# Side-chain changes in an antibody Fv against a streptococcal bacteriocin immunity protein

The target was a bacteriocin immunity protein from an unclassified Streptococcus: MMNYEKMITDVLNDPEVKQNQQLHTLFSKSLSRYLKNHDRTEIAYLVNDISYYLILNNYIAPKIVLDFATKTQKELHRLRGLGSALDMLATSILGFVIKEKVK

The starting Fv, numbered sequentially along each chain, was: VH: DVQLVESGGGLVQPGGSRKLSCSASGFTFSDSAMHWVRQAPEKGLEWVAYISPRSSLIYYADTVKGRFTISRDDPKNTLFLQMTSLRSEDTAMYYCVRYYYSSPNSIDIFWGQGTTLTVSS VL: DIVMTQATSSVPVTPGESVSISCRSSKSLLYSNGNTALYWFLQRPGQSPQLLIYRGSTRASGVPDRFSGSGSGTAFTLTISRLEAEDVGVYYCMQMYQFPYTFGAGTKLELK

A model of the two together, with the target as the first chain:
Amino acid sequence: MMNYEKMITDVLNDPEVKQNQQLHTLFSKSLSRYLKNHDRTEIAYLVNDISYYLILNNYIAPKIVLDFATKTQKELHRLRGLGSALDMLATSILGFVIKEKVK
Amino acid sequence: DVQLVESGGGLVQPGGSRKLSCSASGFTFSDSAMHWVRQAPEKGLEWVAYISPRSSLIYYADTVKGRFTISRDDPKNTLFLQMTSLRSEDTAMYYCVRYYYSSPNSIDIFWGQGTTLTVSS
Amino acid sequence: DIVMTQATSSVPVTPGESVSISCRSSKSLLYSNGNTALYWFLQRPGQSPQLLIYRGSTRASGVPDRFSGSGSGTAFTLTISRLEAEDVGVYYCMQMYQFPYTFGAGTKLELK
């Protein structure tokens, strides 16, 4: 069972993320919204937003951010009722970036 | 068919304000990243602003930063550009633009018909 | 900002000929994965711009194969073989390597 509060907090404390205002803002706002109702659709939206960030930033992001997005995407796909909150293009972007990094 | 229809242009005085609208149809607007691009006869094409789905990422060209605000109303399928402190160099045809990725490597770009803004005393 | 330069502003053309349009960028547009963040648009008279080529050399959907893009790094070429009258208009290159996205000034193709 994933602890999204802790996972997002770990990302926010990462040195590379602290130096990246775009990513730090995305994760901070997502955490704030998530903590209001513990609504996991906010986490799906964060995964989508990371993919939009990747498009805009040459498909490059800190490793901790990519690891977060990958783990979270897999968990959300396993949980029925949350799949509709994941953007199909955003999911494809994450898969593309992970495959290219492995090469 | 994808349709993007801009409106709200016209003549304004320097220092004035204007809000442009773009009505979208033929695609899922709430899932699309949107751009504003403008075209002036002497300056050509200039990218102006970007907004992601759910407005989570927003970026501006330096030439408009602090004066223009991009926003969206997803239930109404409408993109906006609120412009303030207008200058003569803002005179242009303004296009609403949708970038569509059918995959990470397959892109289409759809442009509206444009709306003309003229900033003149 | 990345400056996109199209040195030629206008080219008179005749249907049937081959034409090349050049574009240079002030910084390499090559991603680490080998893709090039260079795009070509055509704006026909009285129309909005339309995408012709993305990622340096890939034709957009519905674009005839007489249009081809080449080059890498900082120098790019759009080639139109067997030009048709409908191909007249202004051709723009654009980079999407980094914000702000920037366009070249355009190269106009006109019938002689």

All structures and binding effects described here were computed, and none was measured.

## Heavy-chain S56H

The heavy-chain S56H mutant ranked about level with the starting design, which remained the incumbent. Ser56, in CDR-H2, had hydrogen-bonded to target Asp49. Histidine kept that bond, added one to target Arg33 and rested against both residues, while heavy-chain Arg54 no longer lay near the like-charged Arg33. The extra contacts brought no predicted gain.

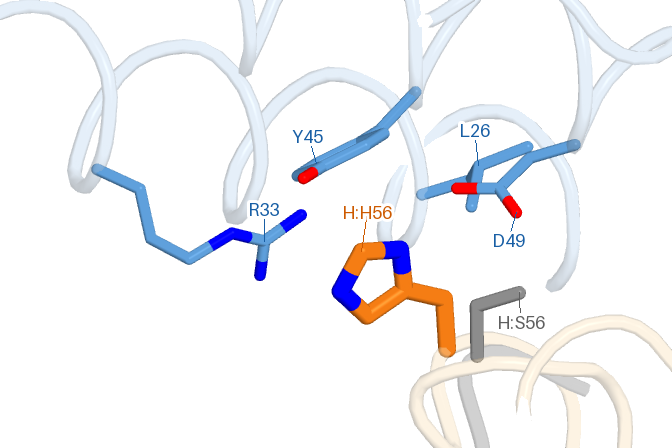
Heavy-chain S56H with target Leu26, Arg33, Tyr45 and Asp49, showing the old side chain in gray, the new in orange and target residues in blue. These views use one predicted model apiece and draw its polar contacts as dashes; the description keeps to bonds found in a majority of the models.

## Heavy-chain P104L and light-chain M96S

Combining heavy-chain P104L with light-chain M96S was predicted to diminish binding greatly. Pro104, in CDR-H3, had lain against target Ser92, Ile93 and Phe96, its backbone hydrogen-bonded to target Tyr59; Met96, in CDR-L3, only grazed target Asn58. The mutant could not be placed reliably on the target. Losing proline's rigidity may have loosened the loop, but either change could have been responsible.

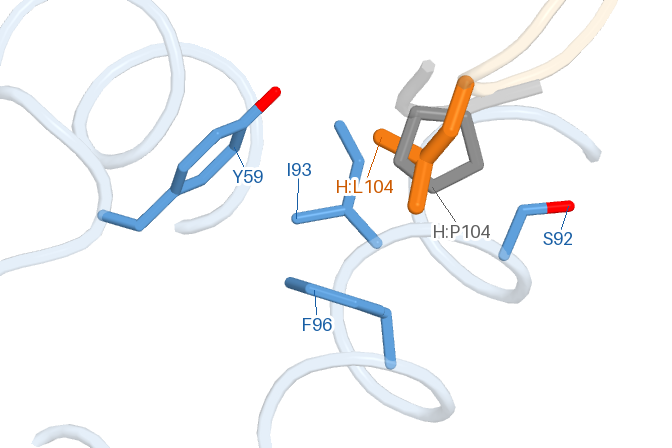
Heavy-chain P104L with target Tyr59, Ser92, Ile93 and Phe96.

## Heavy-chain Y101L and light-chain Y97F

With heavy-chain Y101L and light-chain Y97F, the Fv was far less likely to bind, by the model. Tyr101, in CDR-H3, had covered target Ile55 and Leu89, and Tyr97, in CDR-L3, had met target Asn58 through packing and a backbone hydrogen bond. Neither replacement held a stable contact. The Fv moved, and heavy-chain Pro104 lost its bond to target Tyr59. Leucine may have been too short to replace the ring, although the changes were not separated.

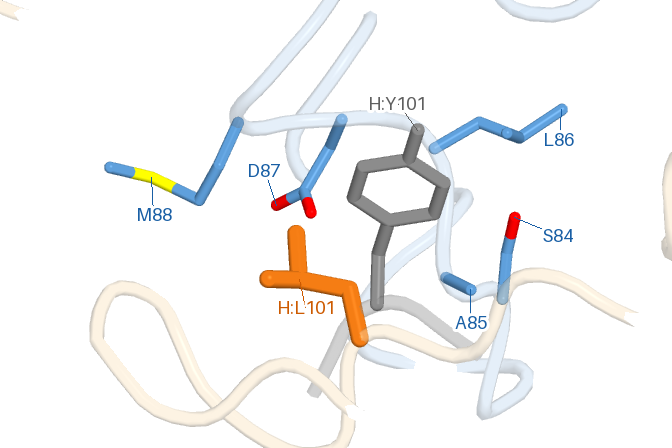
Heavy-chain Y101L near target Ser84 to Met88, with the old binder superposed on the new pose.

## Light-chain Y31F

Light-chain Y31F left predicted binding essentially unchanged and was not adopted at this stage. Tyr31, in CDR-L1, had hydrogen-bonded to target Asn58. Phenylalanine lost the bond but stayed against Asn58 and also reached target Ile60, suggesting that the hydroxyl was dispensable.

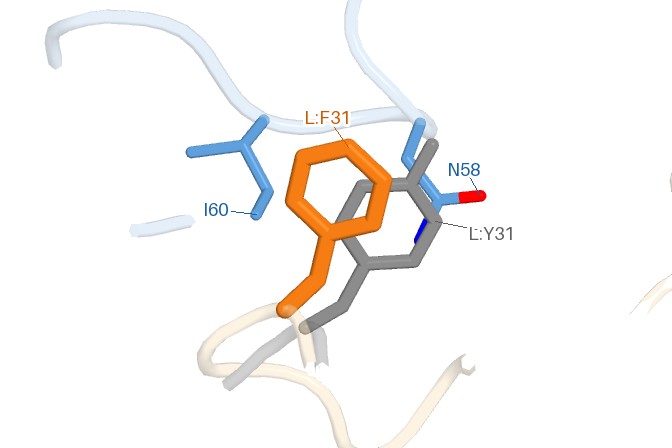
Light-chain Y31F with target Asn58 and Ile60, the old binder overlaid on the new pose.

## Light-chain F99Y

The light-chain F99Y mutant was a poorer predicted binder than the incumbent. Phe99, in CDR-L3, had rested on target Leu56, whereas tyrosine found no lasting contact. A polar hydroxyl was probably hard to accommodate beside this hydrophobic residue.

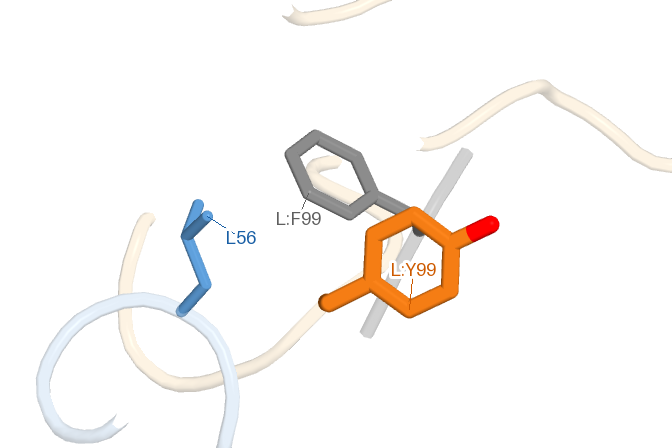
Light-chain F99Y with target Leu56.

## Heavy-chain S56D and N105S

Heavy-chain S56D with N105S ranked far lower. Asp56 touched target Leu26 and formed a salt bridge with target Arg33, but put a negative charge beside target Asp49, the serine's former hydrogen-bond partner. In CDR-H3, Ser105 lost the contact that asparagine had made with target Phe96, and the Fv bound in another orientation. Repulsion from Asp49 would fit the earlier tolerance of histidine, though N105S may also have contributed.

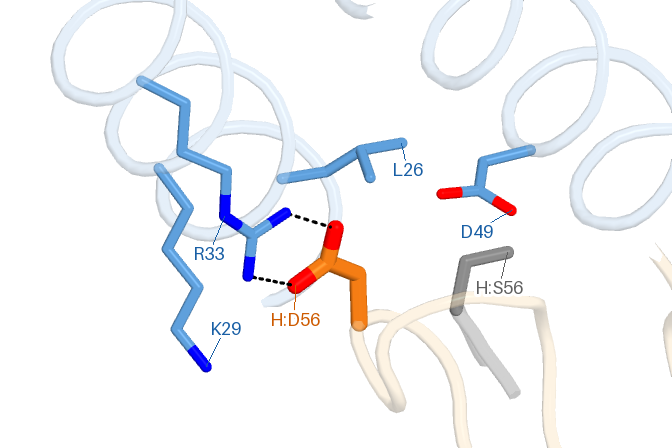
Heavy-chain S56D with target Leu26, Lys29, Arg33 and Asp49.

## Heavy-chain Y50F

Heavy-chain Y50F was predicted to boost binding, and this mutant became the incumbent. Tyr50, in CDR-H2, had contacted target Leu56; phenylalanine engaged target Tyr52 as well. Removing the hydroxyl plausibly let the ring settle into this hydrophobic patch.

The Fv also adjusted its position. Heavy-chain Ala33 reached target Tyr52, heavy-chain Tyr59 gained a hydrogen bond to target Asn57, and light-chain Tyr31 moved from packing against target Asn58 to target Phe96. Heavy-chain Leu57 and Asn105 lost touch with target Leu26 and Phe96, respectively.

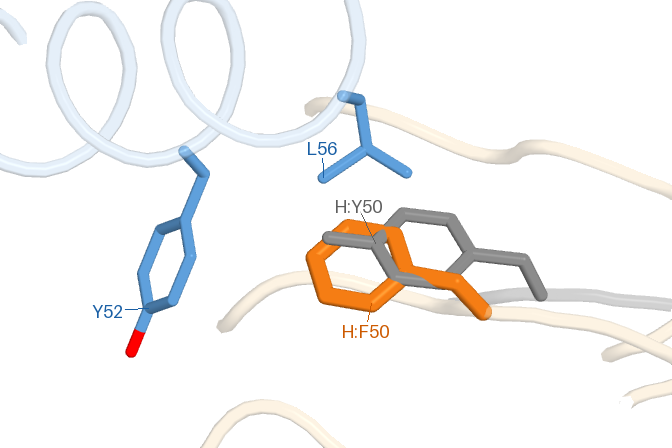
Heavy-chain Y50F with target Tyr52 and Leu56.

## Heavy-chain S103L and light-chain N33K

Adding heavy-chain S103L and light-chain N33K gave a much poorer predicted binder than the new incumbent. Ser103, in CDR-H3, had only brushed target Met88, as Asn33, in CDR-L1, had brushed target Phe96 and Glu100. Neither longer side chain secured a contact, despite lysine's potential to pair with glutamate. The Fv was displaced, parting heavy-chain Tyr101 from target Leu89 and light-chain Tyr31 from target Phe96.

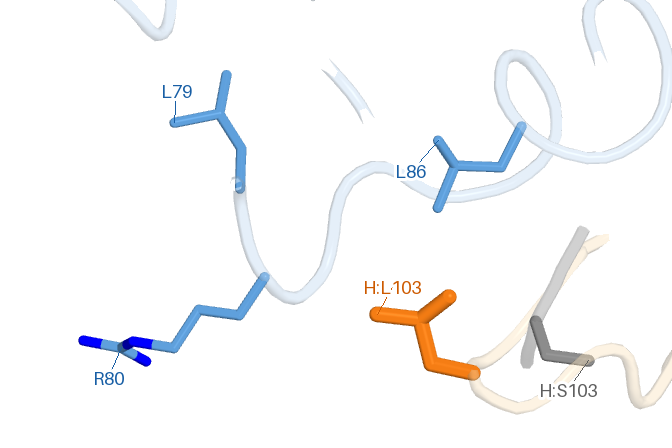
Heavy-chain S103L near target Leu79, Arg80 and Leu86, with the old binder superposed on the new pose.

## Heavy-chain S103T

The heavy-chain S103T mutant was predicted to bind far more weakly. Threonine lost the serine's marginal contact with target Met88, which hardly explained so large an effect. Together with the leucine result, this suggested that the loop needed a small residue here to keep its shape.

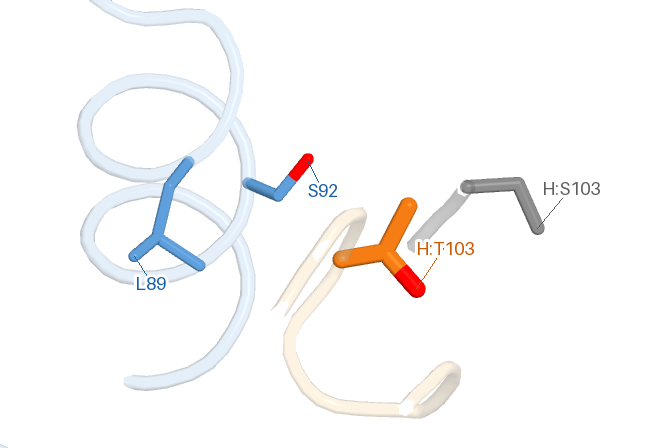
Heavy-chain S103T near target Leu89 and Ser92, the old binder overlaid on the new pose.

## Heavy-chain R54K and Y59H

Heavy-chain R54K and Y59H, both in CDR-H2, made the Fv much less likely to bind, by the model. In the incumbent, Arg54 lay against target Tyr45 and formed a salt bridge with target Glu42, despite the nearby target Arg33. Tyr59 hydrogen-bonded to target Gln22 and Asn57 and touched target Leu56. No dependable binding mode emerged for the mutant. Retaining the positive charge at 54 was not enough in this pairing, perhaps because both replacements had shorter reach.

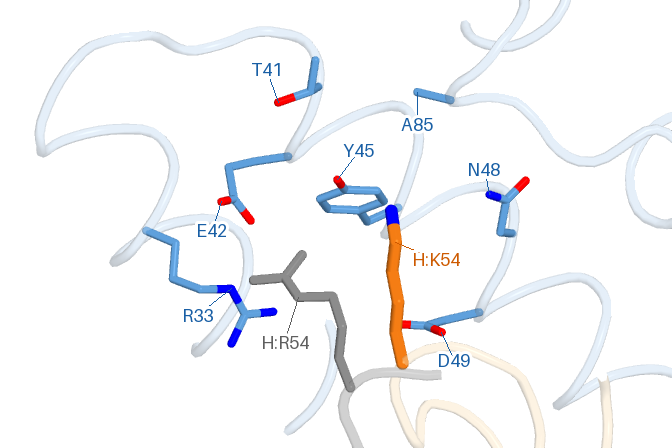
Heavy-chain R54K with target Arg33, Glu42, Tyr45 and Asp49, the mutant superposed on the earlier design's pose.

## Heavy-chain A33Y and F50M

The mutant carrying heavy-chain A33Y and F50M ranked far below the incumbent. Tyr33, in CDR-H1, kept alanine's contact with target Tyr52 and added hydrogen bonds to target Asn48 and Asp49, while Met50 retained Tyr52 but lost target Leu56. Heavy-chain Ser52 and Pro53 came away from Tyr52, and light-chain Phe99 lost a backbone bond to target Asn58. The new hydrogen bonds apparently could not offset the disturbed packing.

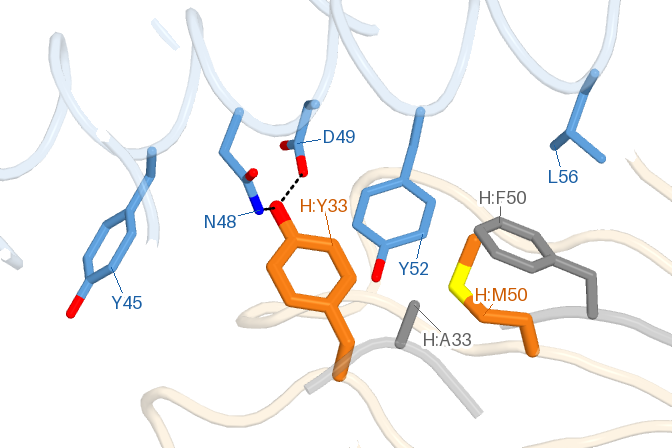
Heavy-chain A33Y and F50M with target Tyr45, Asn48, Asp49, Tyr52 and Leu56.

## Heavy-chain Y59R and light-chain Y31F

Heavy-chain Y59R with light-chain Y31F was predicted to bind more tightly, and both changes joined Y50F in the incumbent. Arg59 preserved the hydrogen bond to target Gln22 and the contact with target Leu56, but gave up target Asn57. Phe31 lay against target Phe96, as the tyrosine had. Heavy-chain Leu57 gained contacts with target Gln22, Leu26 and Leu56, possibly because the flexible arginine left it more room. Y31F had been neutral alone, but before Y50F altered its surroundings, so the gain could not be assigned to either change.

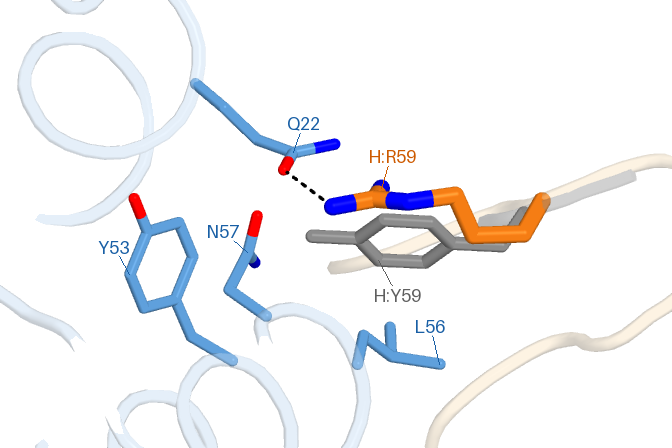
Heavy-chain Y59R with target Gln22, Tyr53, Leu56 and Asn57.

## Heavy-chain P104M and light-chain N33L

Heavy-chain P104M plus light-chain N33L ranked lower than this incumbent. Pro104 by now only grazed target Ser92, and methionine made no persistent contact. Leu33 stayed against target Lys99, as asparagine had, but neighbouring light-chain Phe31 lost target Phe96. Either a looser CDR-H3 or a disturbed CDR-L1 could have accounted for the decline.

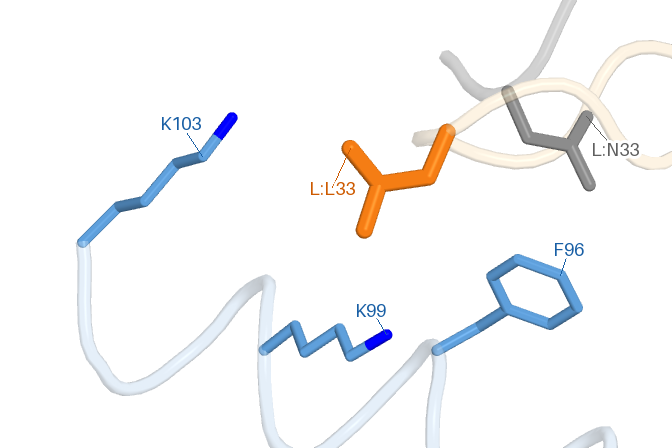
Light-chain N33L with target Phe96, Lys99 and Lys103.

## Heavy-chain R59T and S102I

Together, heavy-chain R59T and S102I were predicted to diminish binding sharply. Thr59 still touched target Leu56 but lacked arginine's bond to target Gln22, presumably being too short. Ile102, in CDR-H3, lost the serine's slight contact with target Met88. The Fv slid, gaining some contacts elsewhere but separating heavy-chain Phe50, Pro53 and Tyr101 from target Leu56, Tyr52 and Leu89, respectively.

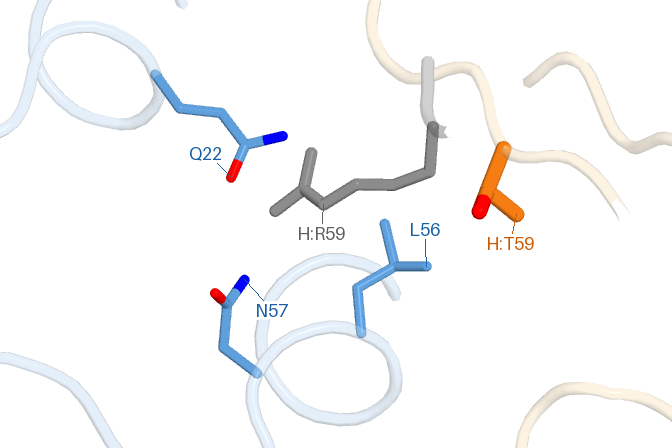
Heavy-chain R59T with target Gln22, Leu56 and Asn57.

## Heavy-chain Y101I

Heavy-chain Y101I alone produced a far poorer predicted binder. Tyrosine had rested on target Leu89, whereas isoleucine merely skimmed target Ala85. As the Fv moved, hydrogen bonds broke between heavy-chain Arg59 and target Gln22 and between light-chain Ser32 and target Glu100. Like the earlier leucine, isoleucine suggested that hydrophobicity could not substitute for the large aromatic side chain.

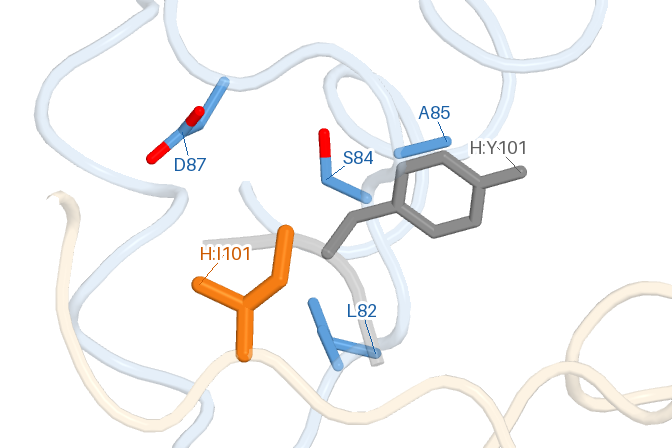
Heavy-chain Y101I near target Leu82, Ser84, Ala85 and Asp87, with the old binder superposed on the new pose.

## Heavy-chain R54K and light-chain F99V

The pairing of heavy-chain R54K with light-chain F99V was predicted to bind much more weakly. Lys54 failed to keep arginine's contact with target Tyr45. Val99 lost both the packing against target Leu56 and the backbone bond to target Asn58, only brushing target Leu94 in an altered binding mode. Valine was plausibly too small, but the lysine's share remained unknown.

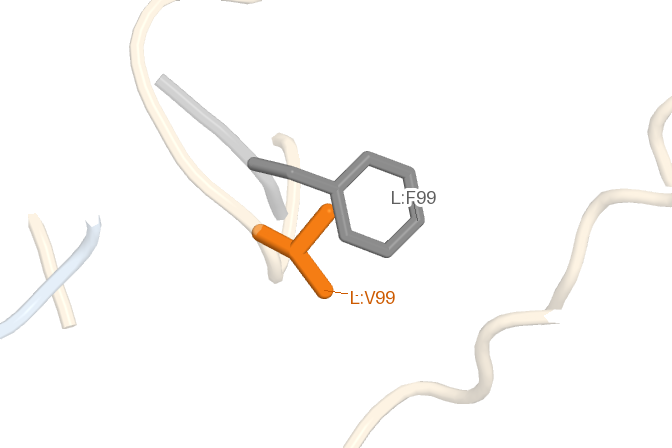
Light-chain F99V, the old binder overlaid on the new pose.

## Heavy-chain S102V

By the model, the heavy-chain S102V mutant was far less likely to bind. Valine lost the serine's faint contact with target Met88, and the Fv moved enough to break the bonds from heavy-chain Arg59 to target Gln22 and from light-chain Ser32 to target Glu100. Valine and the earlier isoleucine both branch close to the backbone, which may have distorted CDR-H3.

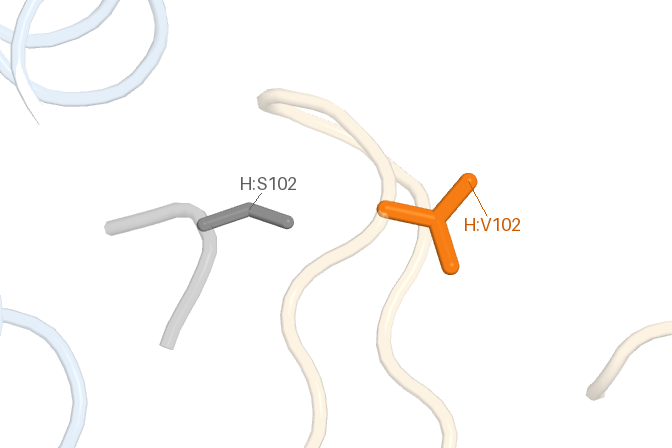
Heavy-chain S102V, with the old binder superposed on the new pose.

## Light-chain N33Y

Light-chain N33Y ranked below the incumbent. Tyrosine lay against target Lys99 just as asparagine had, so the contacts did not explain the decline.

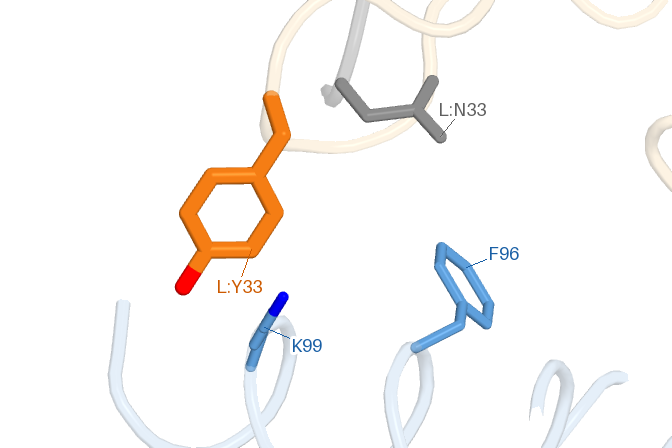
Light-chain N33Y with target Phe96 and Lys99.

## The resulting design and the target's preferences

The best design carried heavy-chain Y50F and Y59R and light-chain Y31F. It was a far better predicted binder than the start, with a confidently modelled interface.

Its sequence was: VH: DVQLVESGGGLVQPGGSRKLSCSASGFTFSDSAMHWVRQAPEKGLEWVAFISPRSSLIRYADTVKGRFTISRDDPKNTLFLQMTSLRSEDTAMYYCVRYYYSSPNSIDIFWGQGTTLTVSS VL: DIVMTQATSSVPVTPGESVSISCRSSKSLLFSNGNTALYWFLQRPGQSPQLLIYRGSTRASGVPDRFSGSGSGTAFTLTISRLEAEDVGVYYCMQMYQFPYTFGAGTKLELK

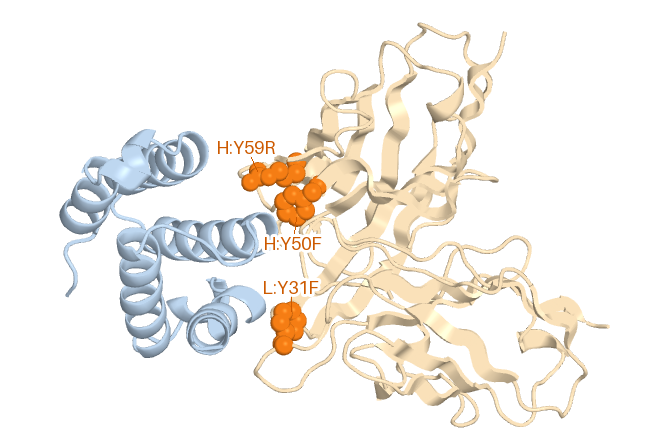
The whole final complex, with the target in pale blue, the binder in pale orange and side chains that differ from the start as orange spheres.

The predictions favored close, largely nonpolar packing around target Tyr52 and Leu56. Heavy-chain Phe50 and Leu57 contacted both, heavy-chain Ala33, Ser52 and Pro53 surrounded Tyr52, and light-chain Phe99 met Leu56. At heavy-chain 50 and light-chain 99, phenylalanine was preferred to tyrosine. Aromatic rings also served target Leu89, through heavy-chain Tyr101, and target Phe96, through light-chain Phe31.

Around this core, the favored designs had a neutral hydrogen-bond donor at heavy-chain 56 for target Asp49 and a long donor at heavy-chain 59 for target Gln22. Heavy-chain Arg54 lay against target Tyr45, while the small polar light-chain Ser32 and Asn33 met target Glu100 and Lys99.

The predictions argued most clearly against an aliphatic residue at heavy-chain 101, larger side chains at heavy-chain 102 and 103, and tyrosine at light-chain 33 or 99. Less firmly, because the changes came in pairs, they discouraged a negative charge beside target Asp49, bulk at heavy-chain 33, and replacement of heavy-chain Arg54 or Pro104.